The target is a lipoic acid-binding regulatory protein from Aeromonadales.

Target sequence: MFMTDSYNKLEKLMEFPCVVGFRVIVDASIVNSLVEVEKAINEVEAGIMQKITDEPRKSSKGNYVSYTIPVKVNKADNLKLLYEKISALPCVKHVI

Starting nanobody, numbered sequentially along the chain: QVQLVESGGGLVQAGGSLRLSCAASGRGFRPTIMGWFRQAPGKEREFVAVVIVRNDSTDYAHSVKGRFTISRDNAKNTVYLQMNSLKPEDTAVYYCAVVAKDERGIPFLYWGQGTQVTVSS

The predicted pose of the binder on its target:
């Protein structure tokens, strides 16, 4: 996979460890979406998901729910891997 | 808690201009880096532009140099992206990114929800 300039620029500018608020948009009809997301996060590095403090947001039509999930990212390589693992989940429509 | 709100996206013809804004709000919020990223359908998110708050130094993706300008208003905690000479290839959802330290000095990366930019030929 070709590595984009995006992650290289972020890595050079960011201090790590850094808490990243992943915006995870899931299909509202799928049960246990957060369980699957937490599982995917733990596969990258156990125990890095922090307590969700923001209220979930529903889309205007109610088809999707957006969560802001705080994750302690200890190194830049984990950032890209987290996006890959979370976005690959069937319940996940999009990750910001 | 910090919230980012992007605005200024829309539909524009090739050669046109748009100005994006991203307002950052939150108590105990100290931005250190502000920037813009974009994502076209089926593509990975890519870097567009960044400004370092401490010294206002800037950097740009090669594809937008000379056409896009990042700036900020310190009093409003707002970062802007002036987009000139727009091309269909600039079509994407544009995301504001802010790195900020909380009251304890812990660095956080926040993303906006995105604003759509569509450039028609």
């Amino acid at each position: 996979m070709f590595m984009t300039d995006s992650y290289n620029k972020l890595e050079k500018l960011m201090e790590f460890p850094c808490v990243v608020g992943f915006r995870v948009i899931v299909d509202a009809s799928i049960v246990n979406s957060l369980v699957e997301v937490e599982k995917a996060i733990n596969e990258v590095e156990a125990g890095i998901m922090q307590k969700i403090t923001d209220e979930p947001r529903k889309s205007s039509k109610g088809n999707y729910v957006s969560y802001t999930i705080p994750v302690k990212v200890n190194k830049a390589d984990n950032l890209k891997l987290l996006y890959e693992k979370i976005s690959a989940l069937p319940c996940v429509k999009h990750v910001i | 808690q910090v919230q980012l709100v992007e605005s200024g996206g829309g539909l524009v013809q090739a050669g046109g201009s748009l100005r994006l804004s991203c307002a950052a709000s939150g108590r105990g919020f100290r931005p250190t880096i502000m920037g813009w990223f974009r994502q076209a359908p089926g593509k990975e998110r890519e870097f567009v532009a960044v400004v370092i708050v401490r010294n206002d130094s800037t950097d740009y993706a090669h594809s937008v140099k000379g056409r896009f300008t990042i700036s900020r208003d310190n009093a409003k905690n707002t970062v802007y992206l002036q987009m000139n000479s727009l091309k269909p290839e600039d079509t994407a959802v544009y995301y504001c990114a802010v790195v900020a330290k909380d009251e304890r000095g812990i660095p956080f990366l926040y993303w906006g929800q995105g604003t759509q930019v569509t450039v028609s030929s």

All structures and binding effects described here are computed, not measured.

## Round 1: P31I+K101E+L109F

Binder P31 has no steady partner, while K101 forms a salt bridge with target E15. L109, in the binder's CDR3 loop, rests against target M14 and V20 and makes backbone hydrogen bonds with V19 and G21. With P31I+K101E+L109F, computed binding goes down sharply, and no reliable pose emerges. Glutamate may repel E15, but the three effects cannot be separated.

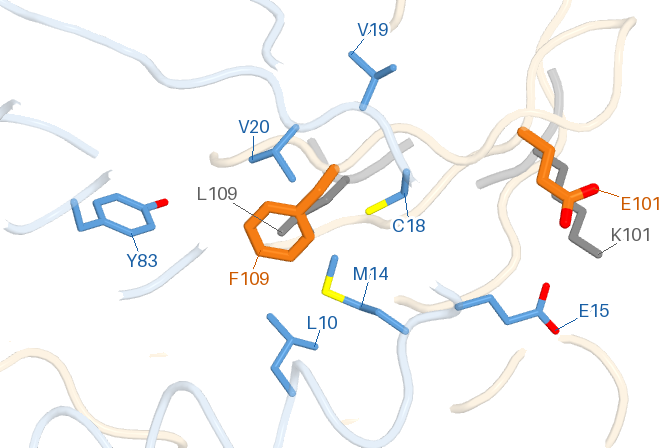
L109F and K101E near target M14, E15 and V20, with old side chains gray, new ones orange and target residues blue. In every panel, a dashed line is a polar contact in that particular model; a bond that most other predictions lack is treated as absent in the text.

## Round 2: L109H

L109H changes only the leucine lying against target M14 and V20. The variant ranks far below the starting design and has no dependable pose. A polar imidazole probably suits these nonpolar neighbors poorly.

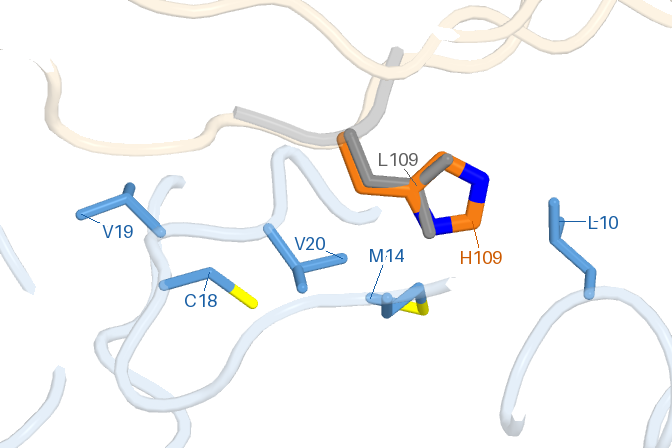
L109H beside target L10, M14 and V20.

## Round 3: L109V

L109V shortens the same side chain facing target M14 and V20. The calculation strongly disfavors it and cannot place the binder with confidence. Valine is hydrophobic but may lack the necessary reach.

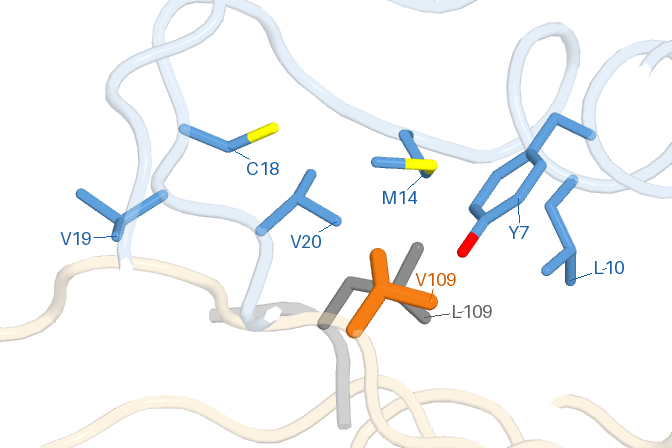
L109V among target Y7, L10, M14 and V20.

## Round 4: I33T+D59P

I33T+D59P replaces a CDR1 isoleucine touching target L13 and a CDR2 aspartate paired with target K9, both on a helical surface. The modelled interface deteriorates. Binder T33 hydrogen-bonds to the L13 backbone and P59 leans on L13, but the salt bridge disappears, as do some framework contacts with target S6 and T53. The gains apparently fail to cover the losses.

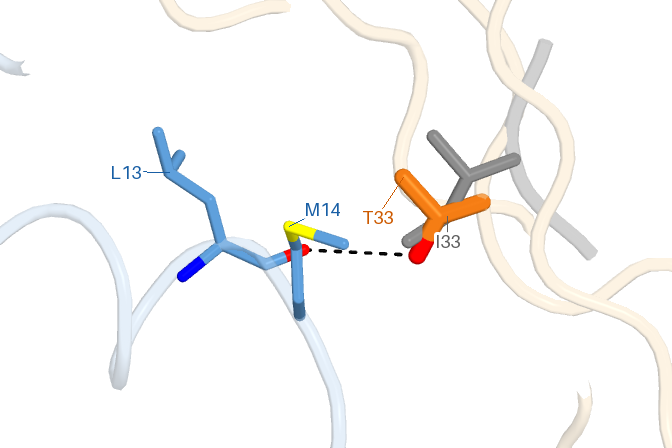
I33T next to target L13 and M14.

## Round 5: K101Q

K101Q removes the charge that pairs with target E15. The result is a poorer predicted binder than the start. Glutamine finds no steady partner, and binder F47 loses its hydrogen bond to target S6. The missing salt bridge is the likeliest cost.

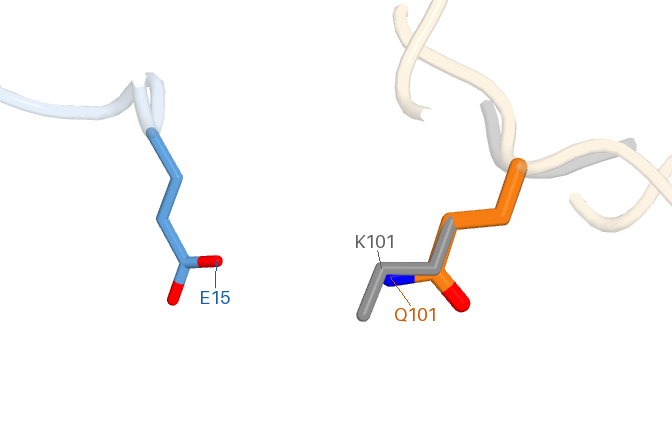
K101Q with target E15.

## Round 6: F108H

F108H puts a smaller, more polar ring at the CDR3 position covering target V19. Computed binding goes up, making this the best design so far. Histidine keeps the V19 contact, and neighboring L109 gains one with target L10, although binder F47 loses its bond to target S6. The loop may settle more closely with the smaller ring.

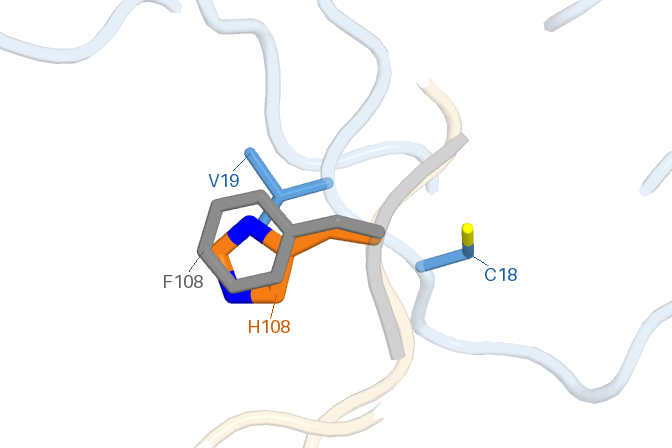
F108H beside target C18 and V19.

## Round 7: I52F+P107G+L109P

With H108 carried forward, I52F+P107G+L109P alters three contact residues. Binder I52 touches target L13, P107 meets target E15, C18 and V19, and L109 sits among target Y7, L10, M14 and V20. The variant ranks far lower, without a trustworthy pose. Proline at 109 lacks the amide hydrogen used in strand pairing, and glycine may loosen the loop, though neither is tested alone.

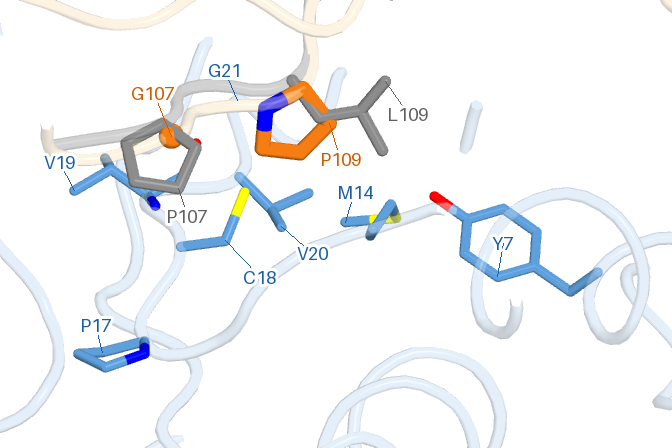
L109P and P107G near target C18, V19 and G21, with the variant laid onto the earlier design's pose.

## Round 8: L109I

L109I substitutes an isomer for the leucine contacting target Y7, L10, M14 and V20. This is a much poorer predicted binder, and its placement is uncertain. Since size is unchanged, shape probably matters: isoleucine, like valine, branches next to the backbone.

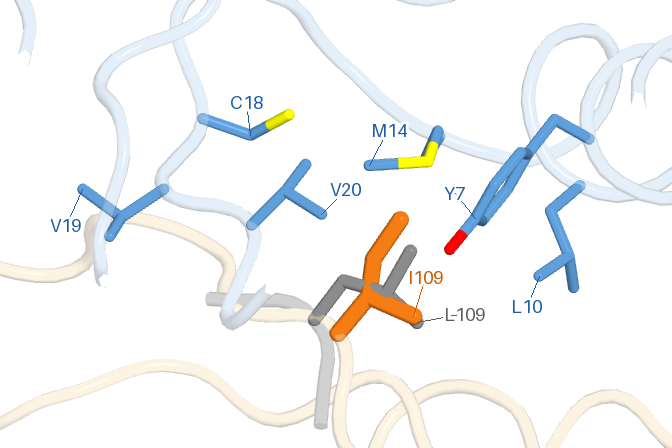
L109I among target Y7, L10, M14 and V20.

## Round 9: D56G+K101R+L109F

D56G+K101R+L109F changes an aspartate with no steady contact, the lysine paired with target E15, and the leucine at the hydrophobic patch. Computed binding stays about level, and the mutations are not kept. Binder R101 preserves the salt bridge, while F109 retains the backbone pairing and touches target L10, M14 and V20. Binder R45 trades its bond to target S6 for bonds to M1 and M3. Phenylalanine thus appears tolerable in this combination.

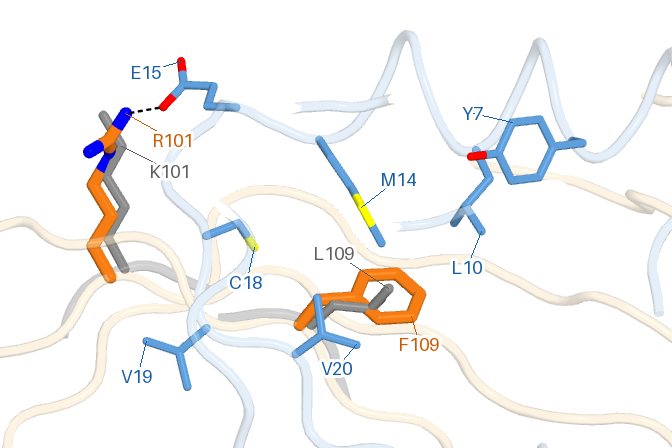
L109F and K101R near target L10, M14, E15 and V20.

## Round 10: T32N+V99I+K101Q

Binder T32 has no steady contact, V99 only grazes target M14, and K101 pairs with target E15. T32N+V99I+K101Q is favored by the calculation and becomes the best design so far. Binder I99 now lies against target L13 and M14, and R45 pairs with the backbone of target M1 and M3. The salt bridge is gone. Because K101Q alone ranks lower, the added nonpolar packing plausibly outweighs that loss, though T32N may contribute.

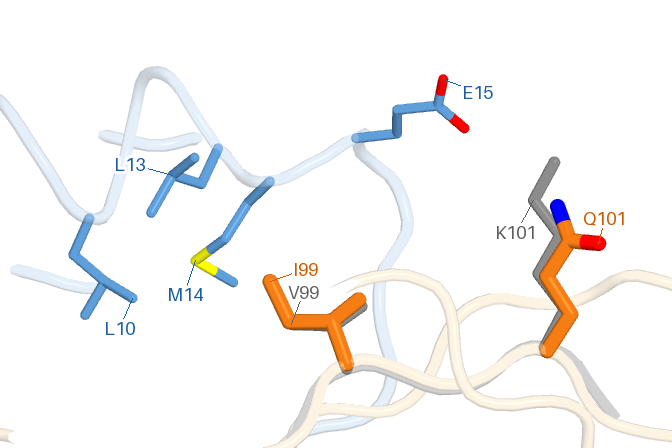
V99I and K101Q beside target L13, M14 and E15.

## Round 11: D56G+D102N

Added to that design, D56G+D102N removes aspartates from CDR2 and CDR3, neither in steady contact with the target. The variant ranks higher, and both mutations are carried forward. The new residues also lack steady partners, and binder P107 stops touching target E15, so the contacts do not explain the gain.

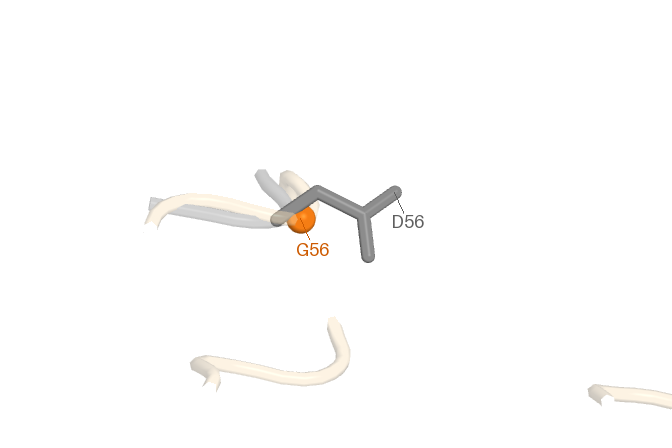
D56G, with no target residue close enough to be drawn.

## Round 12: I33M+L109F

I33M+L109F replaces the isoleucine on target L13 and the leucine on target L10, M14 and V20. The modelled interface deteriorates markedly. Binder M33 still reaches L13, and F109 keeps its backbone bonds but loses M14. The hydrogen bond from binder Y95 to target H94 also goes. The rigid ring may fit less well in this setting, but methionine could share responsibility.

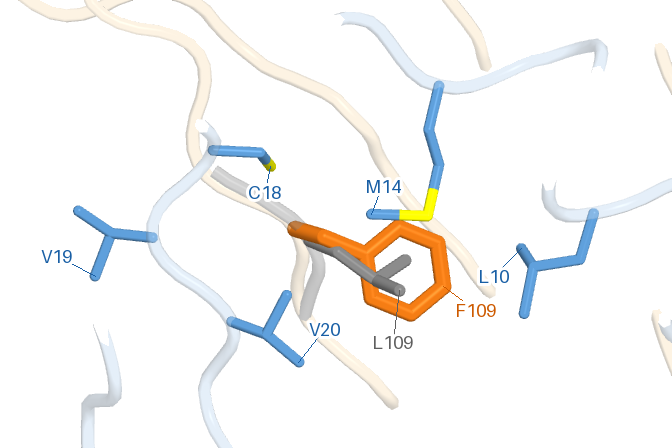
L109F beside target L10, M14 and V20.

## Round 13: P107R

P107R replaces the proline that rests on target C18 and pairs with the V19 backbone. Computed binding goes down steeply. Arginine keeps both contacts and adds a backbone bond to target G21, but the binder adopts a different pose. Proline's rigidity may help set the loop's approach to the strand.

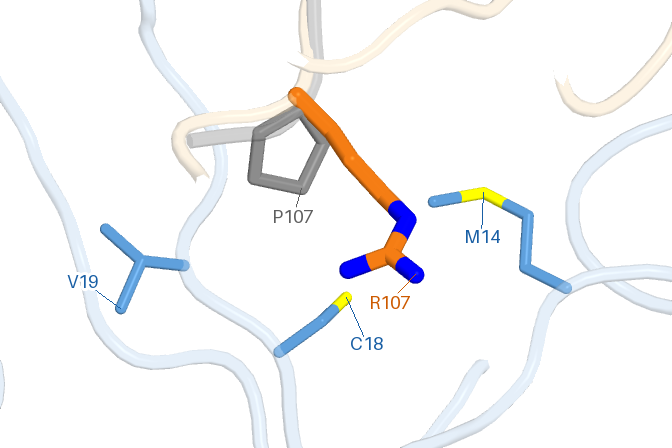
P107R near target M14, C18 and V19, with the old binder laid onto the new pose.

## Round 14: H108Q+L109V

Binder H108 covers target V19, and L109 contacts target L10, M14 and V20. H108Q+L109V is strongly disfavored, yielding no reliable complex. Valine alone behaves similarly in round 3 and could account for this, leaving the effect of glutamine unknown.

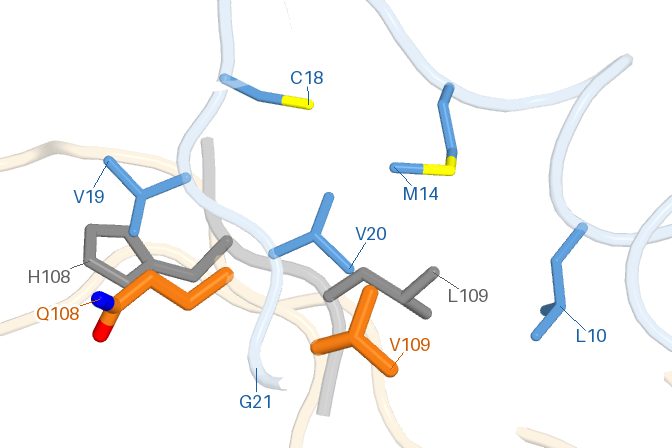
L109V and H108Q near target M14, V19 and V20.

## Round 15: I99F+L109G

I99F+L109G enlarges the residue on target L13 and M14 and removes the side chain on target L10, M14 and V20. It ranks far below the best design so far, with no well-defined pose. Glycine probably leaves a hydrophobic gap that a ring at 99 cannot fill.

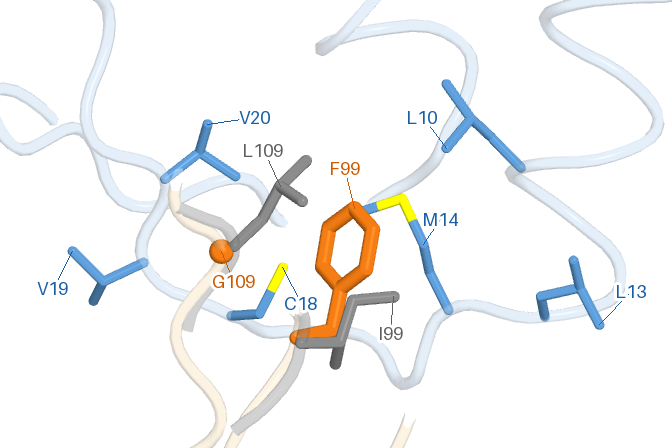
L109G and I99F among target L10, L13, M14 and V20.

## Round 16: Q101E+P107L+L109F

Binder Q101 just brushes target E15, P107 lies on target C18, and L109 both fills the hydrophobic patch and pairs with target V19 and G21. Q101E+P107L+L109F gives a far poorer predicted binder. The pose shifts: L107 now bonds to V19 and G21, F109 loses that pairing, and E101 has no steady partner. Binder R54 gains a salt bridge to target E15, but binder E44 approaches the like-charged target D5. A slipped strand alignment may underlie the decline.

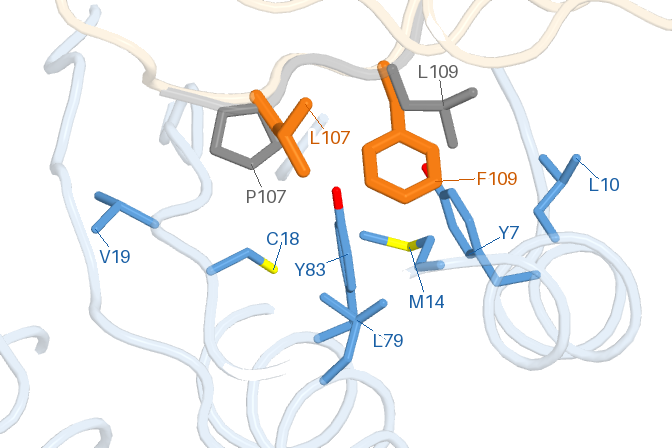
L109F and P107L near target Y7, L10, M14 and C18, with the old binder laid onto the new pose.

## What the target asks of a binder

The overall best design comes from round 11. It carries T32N+D56G+V99I+K101Q+D102N+F108H, ranks far above the start and has a confidently predicted interface.

Final sequence: QVQLVESGGGLVQAGGSLRLSCAASGRGFRPNIMGWFRQAPGKEREFVAVVIVRNGSTDYAHSVKGRFTISRDNAKNTVYLQMNSLKPEDTAVYYCAVIAQNERGIPHLYWGQGTQVTVSS

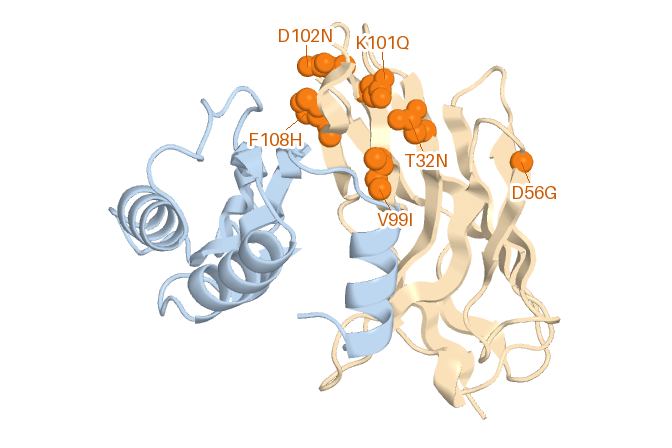
The final complex, with the target pale blue, the binder pale orange and side chains that differ from the start as orange spheres.

The predictions favor a CDR3 whose backbone pairs with target V19 and G21, with proline at 107, histidine over phenylalanine at 108, and above all leucine at 109 against target L10, M14 and V20. Nonpolar side chains at binder 33, 50 and 99 cover target L13, and an acidic residue at 59 meets target K9, although these positions are not tested singly. The framework contributes too: F37, E44, R45 and F47 engage the target's N-terminal segment and the following helix, while Y95 and W111 hydrogen-bond to target H94 and Y83, respectively, and both touch I96.

The calculation disfavors polar, small or beta-branched residues at 109, and phenylalanine there at best breaks even, alongside other mutations. It also argues against replacing P107 or disturbing the strand pairing. The salt bridge from binder 101 to target E15 appears useful, but dispensable when other mutations compensate.